The target was transcription elongation factor 1 homolog, from Chlorophyta.

Target sequence: MGKGKSTKAPPKKPRAKLDTLFSCPFCNSSKSVSINFDRDMGRATAKCSQCAQKYESRCTPLTDAVDVYHDWLDSCEEANK

Starting minibinder sequence: QKLVNVYIDAKRRVLREGVSPSDRSRIENIIRDTFKANGMKVTDSDLRTFVRILIKMLRRLANG

Here is the predicted structure of the unmutated complex.
């Protein structure tokens, strides 16, 4: 488990609460994308509540919501190429 | 017109120009310019998210 505590990371604050709602890459709706983790299956799902677009990927205990969102954006870029 | 296009354009420009992950100000300006070029208003939330993503990407490339 790569916890990284030996690196003296800054304290984690509730501000991550705002970082768990993202704008939809397709419909541009603010705070419409939520990330759900199924840690037992090692999967994460990003879904837009406005247009119902969704993305699924594998995750680890170290994966943050922004990592799933980033992966979604990169998958869209790949499809456009 | 789509947010994903802003991401793609900003990412490509940051890579093409060889922007340092430590130059946050320049990364922010590129993102703002890219929103403008796509006819979209930048929000603080989207800017902060894209900055975090692009800096993380650039740090990984610098280490590899």

Every structure and every effect on binding described here came from computation, not experiment.

The first mutant changed the binder's Q to E at position 1 and I to L at position 53, a predicted loss for binding. E1 kept the backbone hydrogen bond to target N28, and L53 still lay against target V66, Y69 and H70, but binder Y7 stopped packing against target D74. Leucine's different branching may have disturbed the neighboring fit. The starting design remained the incumbent, the base for further mutations.

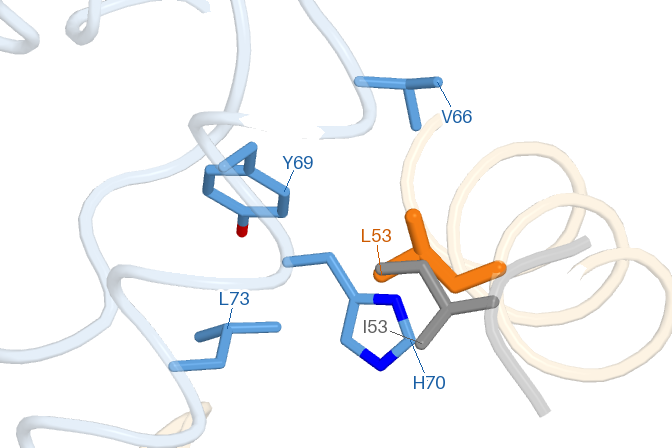
I to L at position 53 beside target V66, Y69, H70 and L73, with the old side chain gray, the new one orange and target residues blue. Only one of the repeated predictions is pictured each time, with dashes for its possible hydrogen bonds; the text goes by what most predictions agree on, which may be fewer bonds.

Once Y to V at position 7, K to T at position 11 and I to T at position 53 were made, the modelled interaction was severely undermined. No reliable pose emerged. In the incumbent's first helix, Y7 hydrogen-bonded to target H70 and D74, and K11 formed salt bridges with target D74 and E77. The shorter replacements probably could not reach these partners.

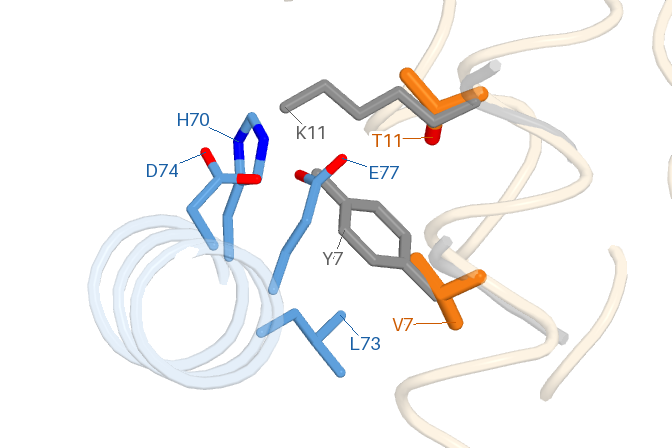
Y to V at position 7 and K to T at position 11, overlaid on the earlier pose near target H70, L73, D74 and E77.

Following K to R at positions 2 and 56, predicted affinity stayed near the incumbent's. In the binder's third helix, R56 kept the salt bridge to target D67 and also reached D64, while binder V4 lost its backbone hydrogen bond to target P25. These changes may have offset each other, and neither mutation was kept.

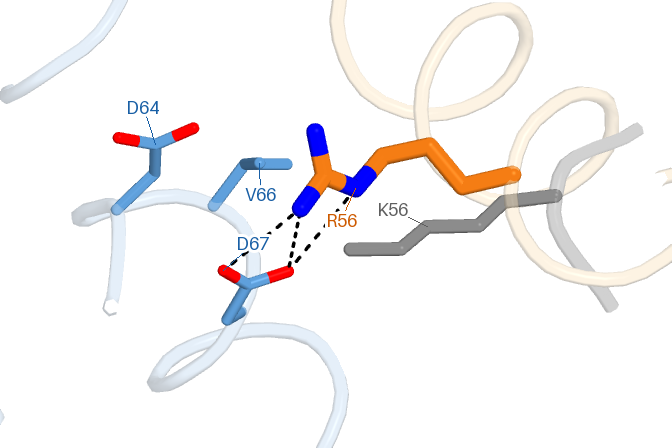
K to R at position 56 near target D64, V66 and D67.

On the next prediction, K to L at position 2 with L to N at position 3 made binding weaker. Binder L3 had rested on target S23 and P25 and made backbone hydrogen bonds to P25 and N28, whereas N3 only grazed this loop. Binder V4 also lost its bond to P25. Leucine's nonpolar bulk probably helped hold the backbones together.

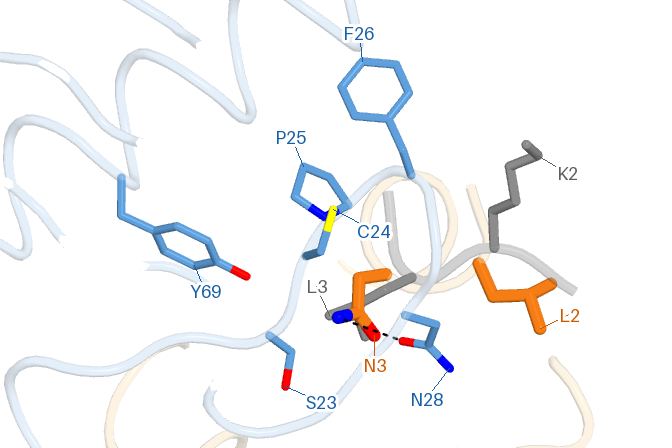
L to N at position 3 and K to L at position 2 near target S23, P25, F26 and N28.

Combining Y to W at position 7, K to Y at position 11 and T to D at position 49 was a large computed loss for binding. The binder could not be placed with confidence. Plausibly, it suffered from losing the positive charge facing target D74 and E77, and from gaining a carboxylate where its T49 had met the target's aromatic F22 and Y69.

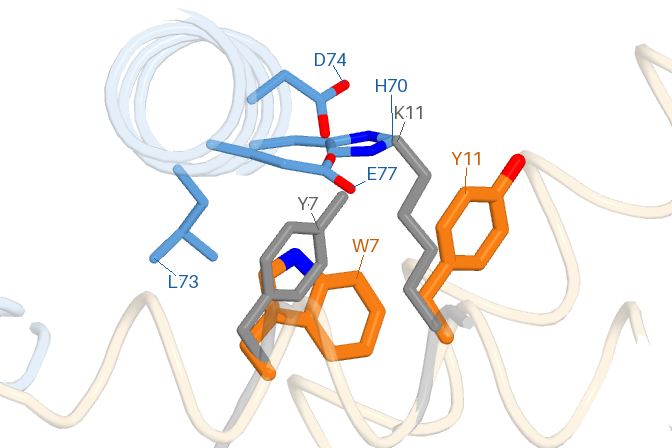
Y to W at position 7 and K to Y at position 11, overlaid on the earlier pose near target H70, L73, D74 and E77.

With K to N at position 2 and R to D at position 12 in place, the modelled interaction was essentially preserved. Binder R12 had sat near the like-charged target K81, while D12 had no steady partner. Binder K56 gained a salt bridge to target D64, but binder L3, V4 and M40 lost contacts with target P25 or N28. Better electrostatics may have balanced a looser hold on the loop. The incumbent stayed.

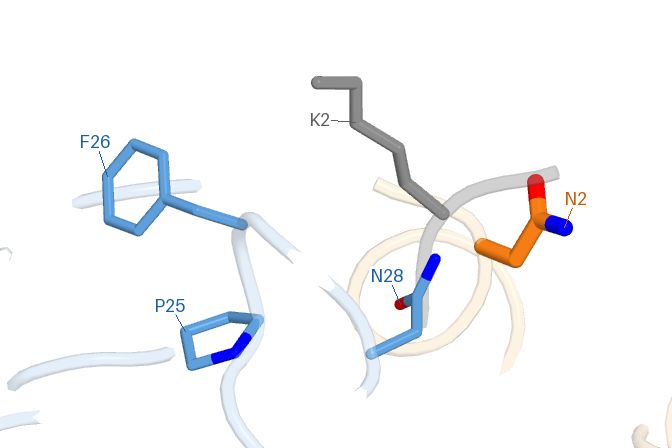
K to N at position 2 near target P25, F26 and N28.

Predicted affinity after I to Y at position 53 and K to D at position 56 decreased relative to the incumbent. Binder Y53 hydrogen-bonded to target D74 but gave up isoleucine's packing against V66 and Y69, and binder D56 could not pair with target D67. Binder Y7 also traded its hydrogen bond with target H70 for one with E77. The new polar contacts apparently did not repay the losses.

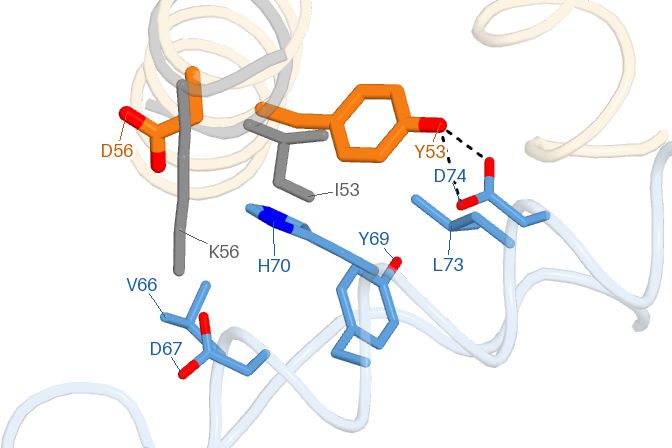
I to Y at position 53 and K to D at position 56 near target V66, D67, Y69, H70 and D74.

As modelled, I to Y at position 8 with K to T at position 11 made binding much weaker. There was no trustworthy pose, but in the incumbent both I8 and K11 contacted target E77. Every mutant so far lacking K11 had fared very badly, suggesting that its charge mattered, although it was never changed alone.

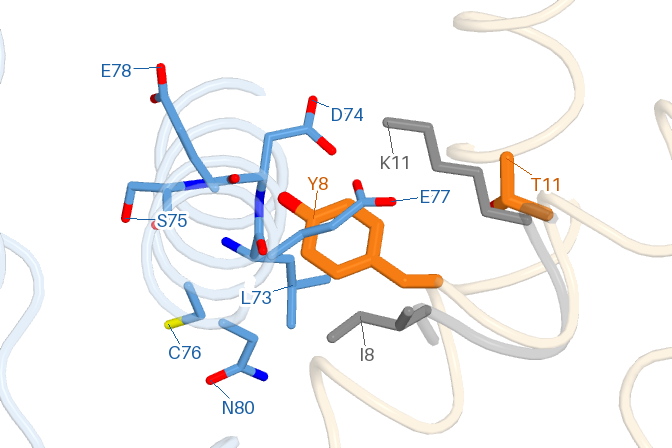
I to Y at position 8 and K to T at position 11, overlaid on the earlier pose near target D74, E77 and N80.

Together, Q to P at position 1, F to W at position 35 and S to N at position 45 were a predicted gain for binding. Binder P1 retained the backbone bond to target N28, and W35, in the second helix, made no steady target contact. Binder N45, unlike serine, hydrogen-bonded to the backbone of target L21, and binder F50 settled against target Y69 and L73. Better seating of the third helix may have outweighed packing lost by binder Y7 and M40. No single mutation could be credited, and all three passed into the new incumbent.

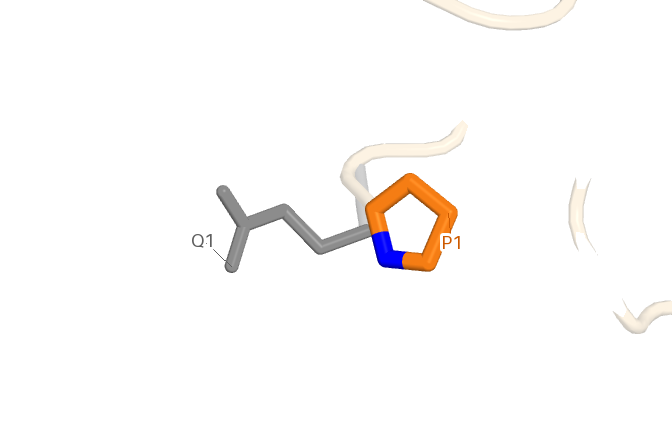
Q to P at position 1, with no target residue near enough to draw.

Once L to T at position 3, T to F at position 49 and I to S at position 53 were introduced, the predicted interaction was undermined. The binder shifted, with its F49 lying on target S30 and K31 and its S53 taking over F22 and Y69. Binder T3 lacked leucine's backbone bonds, and binder K11 lost its salt bridge to target E77. Redistributing bulk along the third helix may have pulled the first out of register.

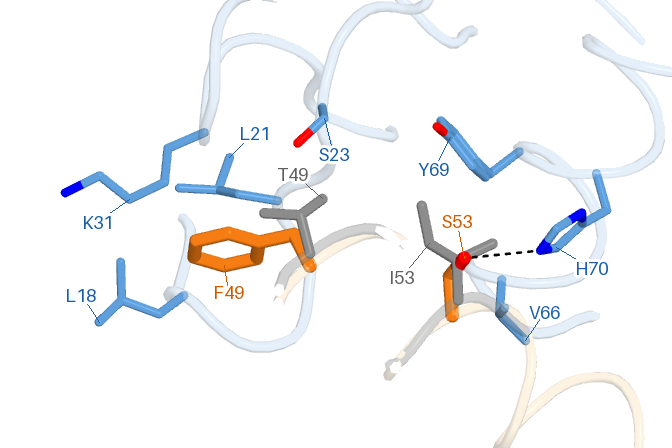
I to S at position 53 and T to F at position 49 near target K31, V66, Y69 and H70, with the old binder overlaid on the new pose.

Computed affinity following K to L at position 2 and F to E at position 50 fell far below the incumbent's. Binder L2 only brushed the target, as lysine had. E50 abandoned the packing against target Y69 and L73, a largely nonpolar surface presumably ill suited to a charge. Binder L3 and V4 also lost their backbone bonds to target P25.

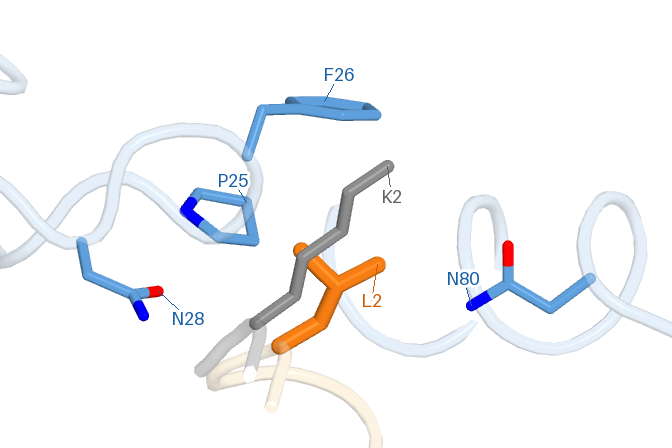
K to L at position 2 near target P25, F26, N28 and N80.

By prediction, D to E at position 33 with G to Q at position 64 made binding stronger. Neither binder position touched the target steadily before or after, so the contacts did not explain the result. Glutamate generally favors helices more than aspartate does and might have steadied the second helix. Both mutations were carried forward.

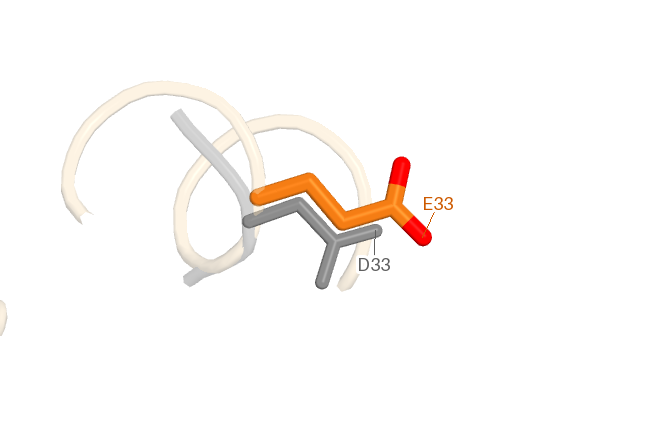
D to E at position 33, with no target residue near enough to draw.

The pairing of V to R at position 4 and M to N at position 57 was a heavy predicted loss for binding. No dependable pose was found. Binder V4 had nestled among target P25, L73 and C76, whereas binder M57 had only skimmed target H70. A long, charged arginine in that small nonpolar site seemed the likelier cause.

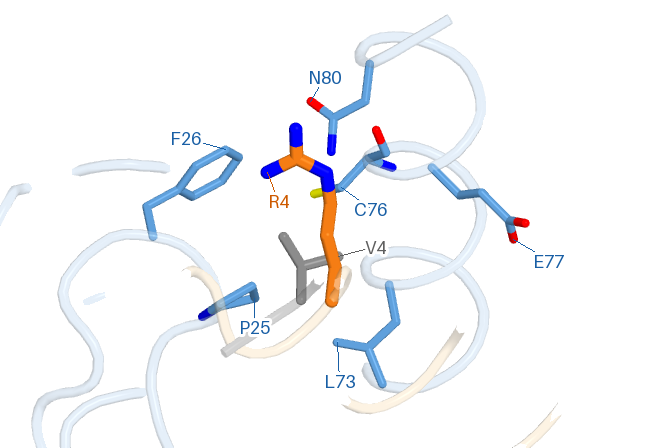
V to R at position 4, overlaid on the earlier pose near target P25, L73 and C76.

After V to E at position 4, T to W at position 43 and I to V at position 53 were made, the modelled interaction was greatly undermined. Again the pose was uncertain. A charge of either sign seemed unwelcome at position 4, though added bulk near target S30 or reduced packing against target V66, Y69 and H70 could have contributed.

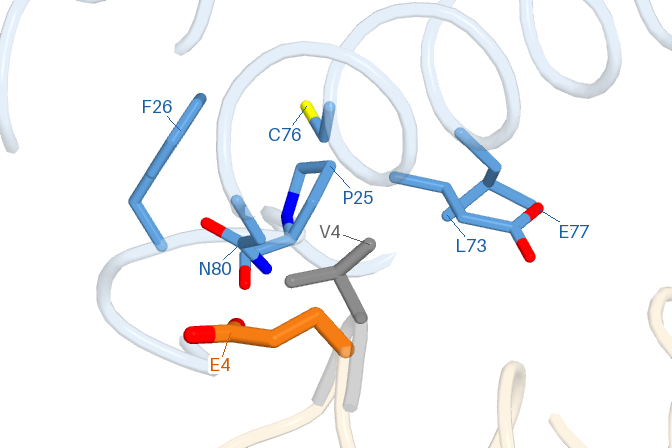
V to E at position 4, overlaid on the earlier pose near target P25, L73 and C76.

Expected affinity following K to R at position 2, L to F at position 3 and R to E at position 52 dropped sharply from the incumbent's. Binder E52 still leaned on target V66, and binder F3 on target S23 and P25. However, the backbone bonds from binder positions 1, 3 and 4 to the target loop disappeared, as did V4's packing against target L73. The larger ring may have held the backbones apart.

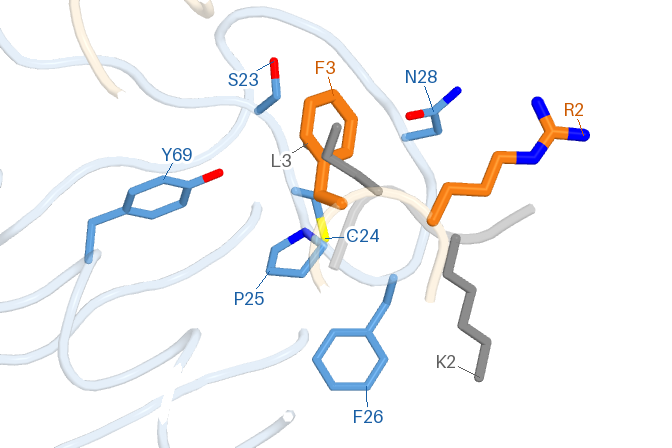
L to F at position 3 and K to R at position 2 near target S23, P25, F26 and N28.

In the calculation, K to R at position 2 with N to S at position 5 made binding far weaker. Binder N5 had hydrogen-bonded to target N80, which the shorter serine did not do. Binder L3 and V4 lost their backbone bonds to target P25, and V4 left target L73. Because R2 had appeared in a neutral mutant, suspicion fell on S5, although that earlier background differed.

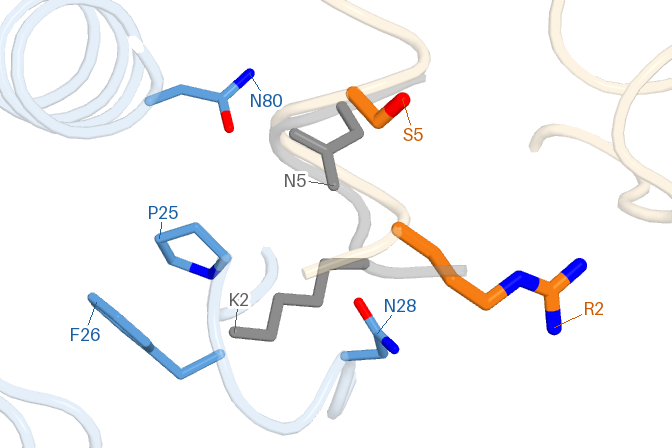
K to R at position 2 and N to S at position 5 near target P25, F26, N28 and N80.

The best design overall carried Q to P at position 1, D to E at position 33, F to W at position 35, S to N at position 45 and G to Q at position 64. Its interface was confidently modelled, and its predicted binding was far better than the starting design's.

Final sequence: PKLVNVYIDAKRRVLREGVSPSDRSRIENIIRETWKANGMKVTDNDLRTFVRILIKMLRRLANQ

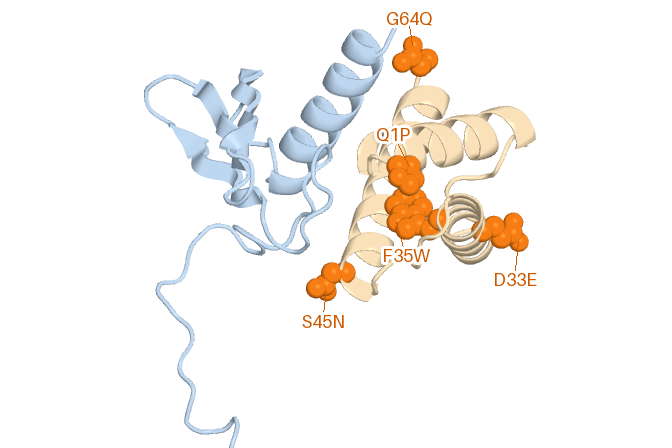
The whole final complex, with the target pale blue, the binder pale orange and side chains that differ from the start as orange spheres.

The predictions favored a binder that held the target's loop around P25 and its adjacent helix together, though mutations always came in groups and individual roles remained inferences. At the loop, they favored medium or small nonpolar side chains, as in binder L3 and V4, and every modelled pose that lost the backbone bond between position 3 and target P25 fared worse. Along the binder's first helix, they favored an amide at position 5 for target N80, tyrosine at 7 for H70 and D74, isoleucine at 8 against E77, and a positive charge at 11 for D74 and E77.

On the binder's third helix, the preferred set was N45 and D46 for hydrogen bonds to target L21 and S23, then T49, F50 and I53 for packing around target Y69, and a positive residue at 56 for target D67. Away from the interface, binder E33, W35 and Q64 accompanied predicted gains without a clear structural reason. The predictions argued against charges at binder positions 4 and 50, polar or aromatic replacements at 3, a shorter side chain at 5, removal of the positive charge at 11 or 56, and reshaping of the side chains at 7, 49 or 53.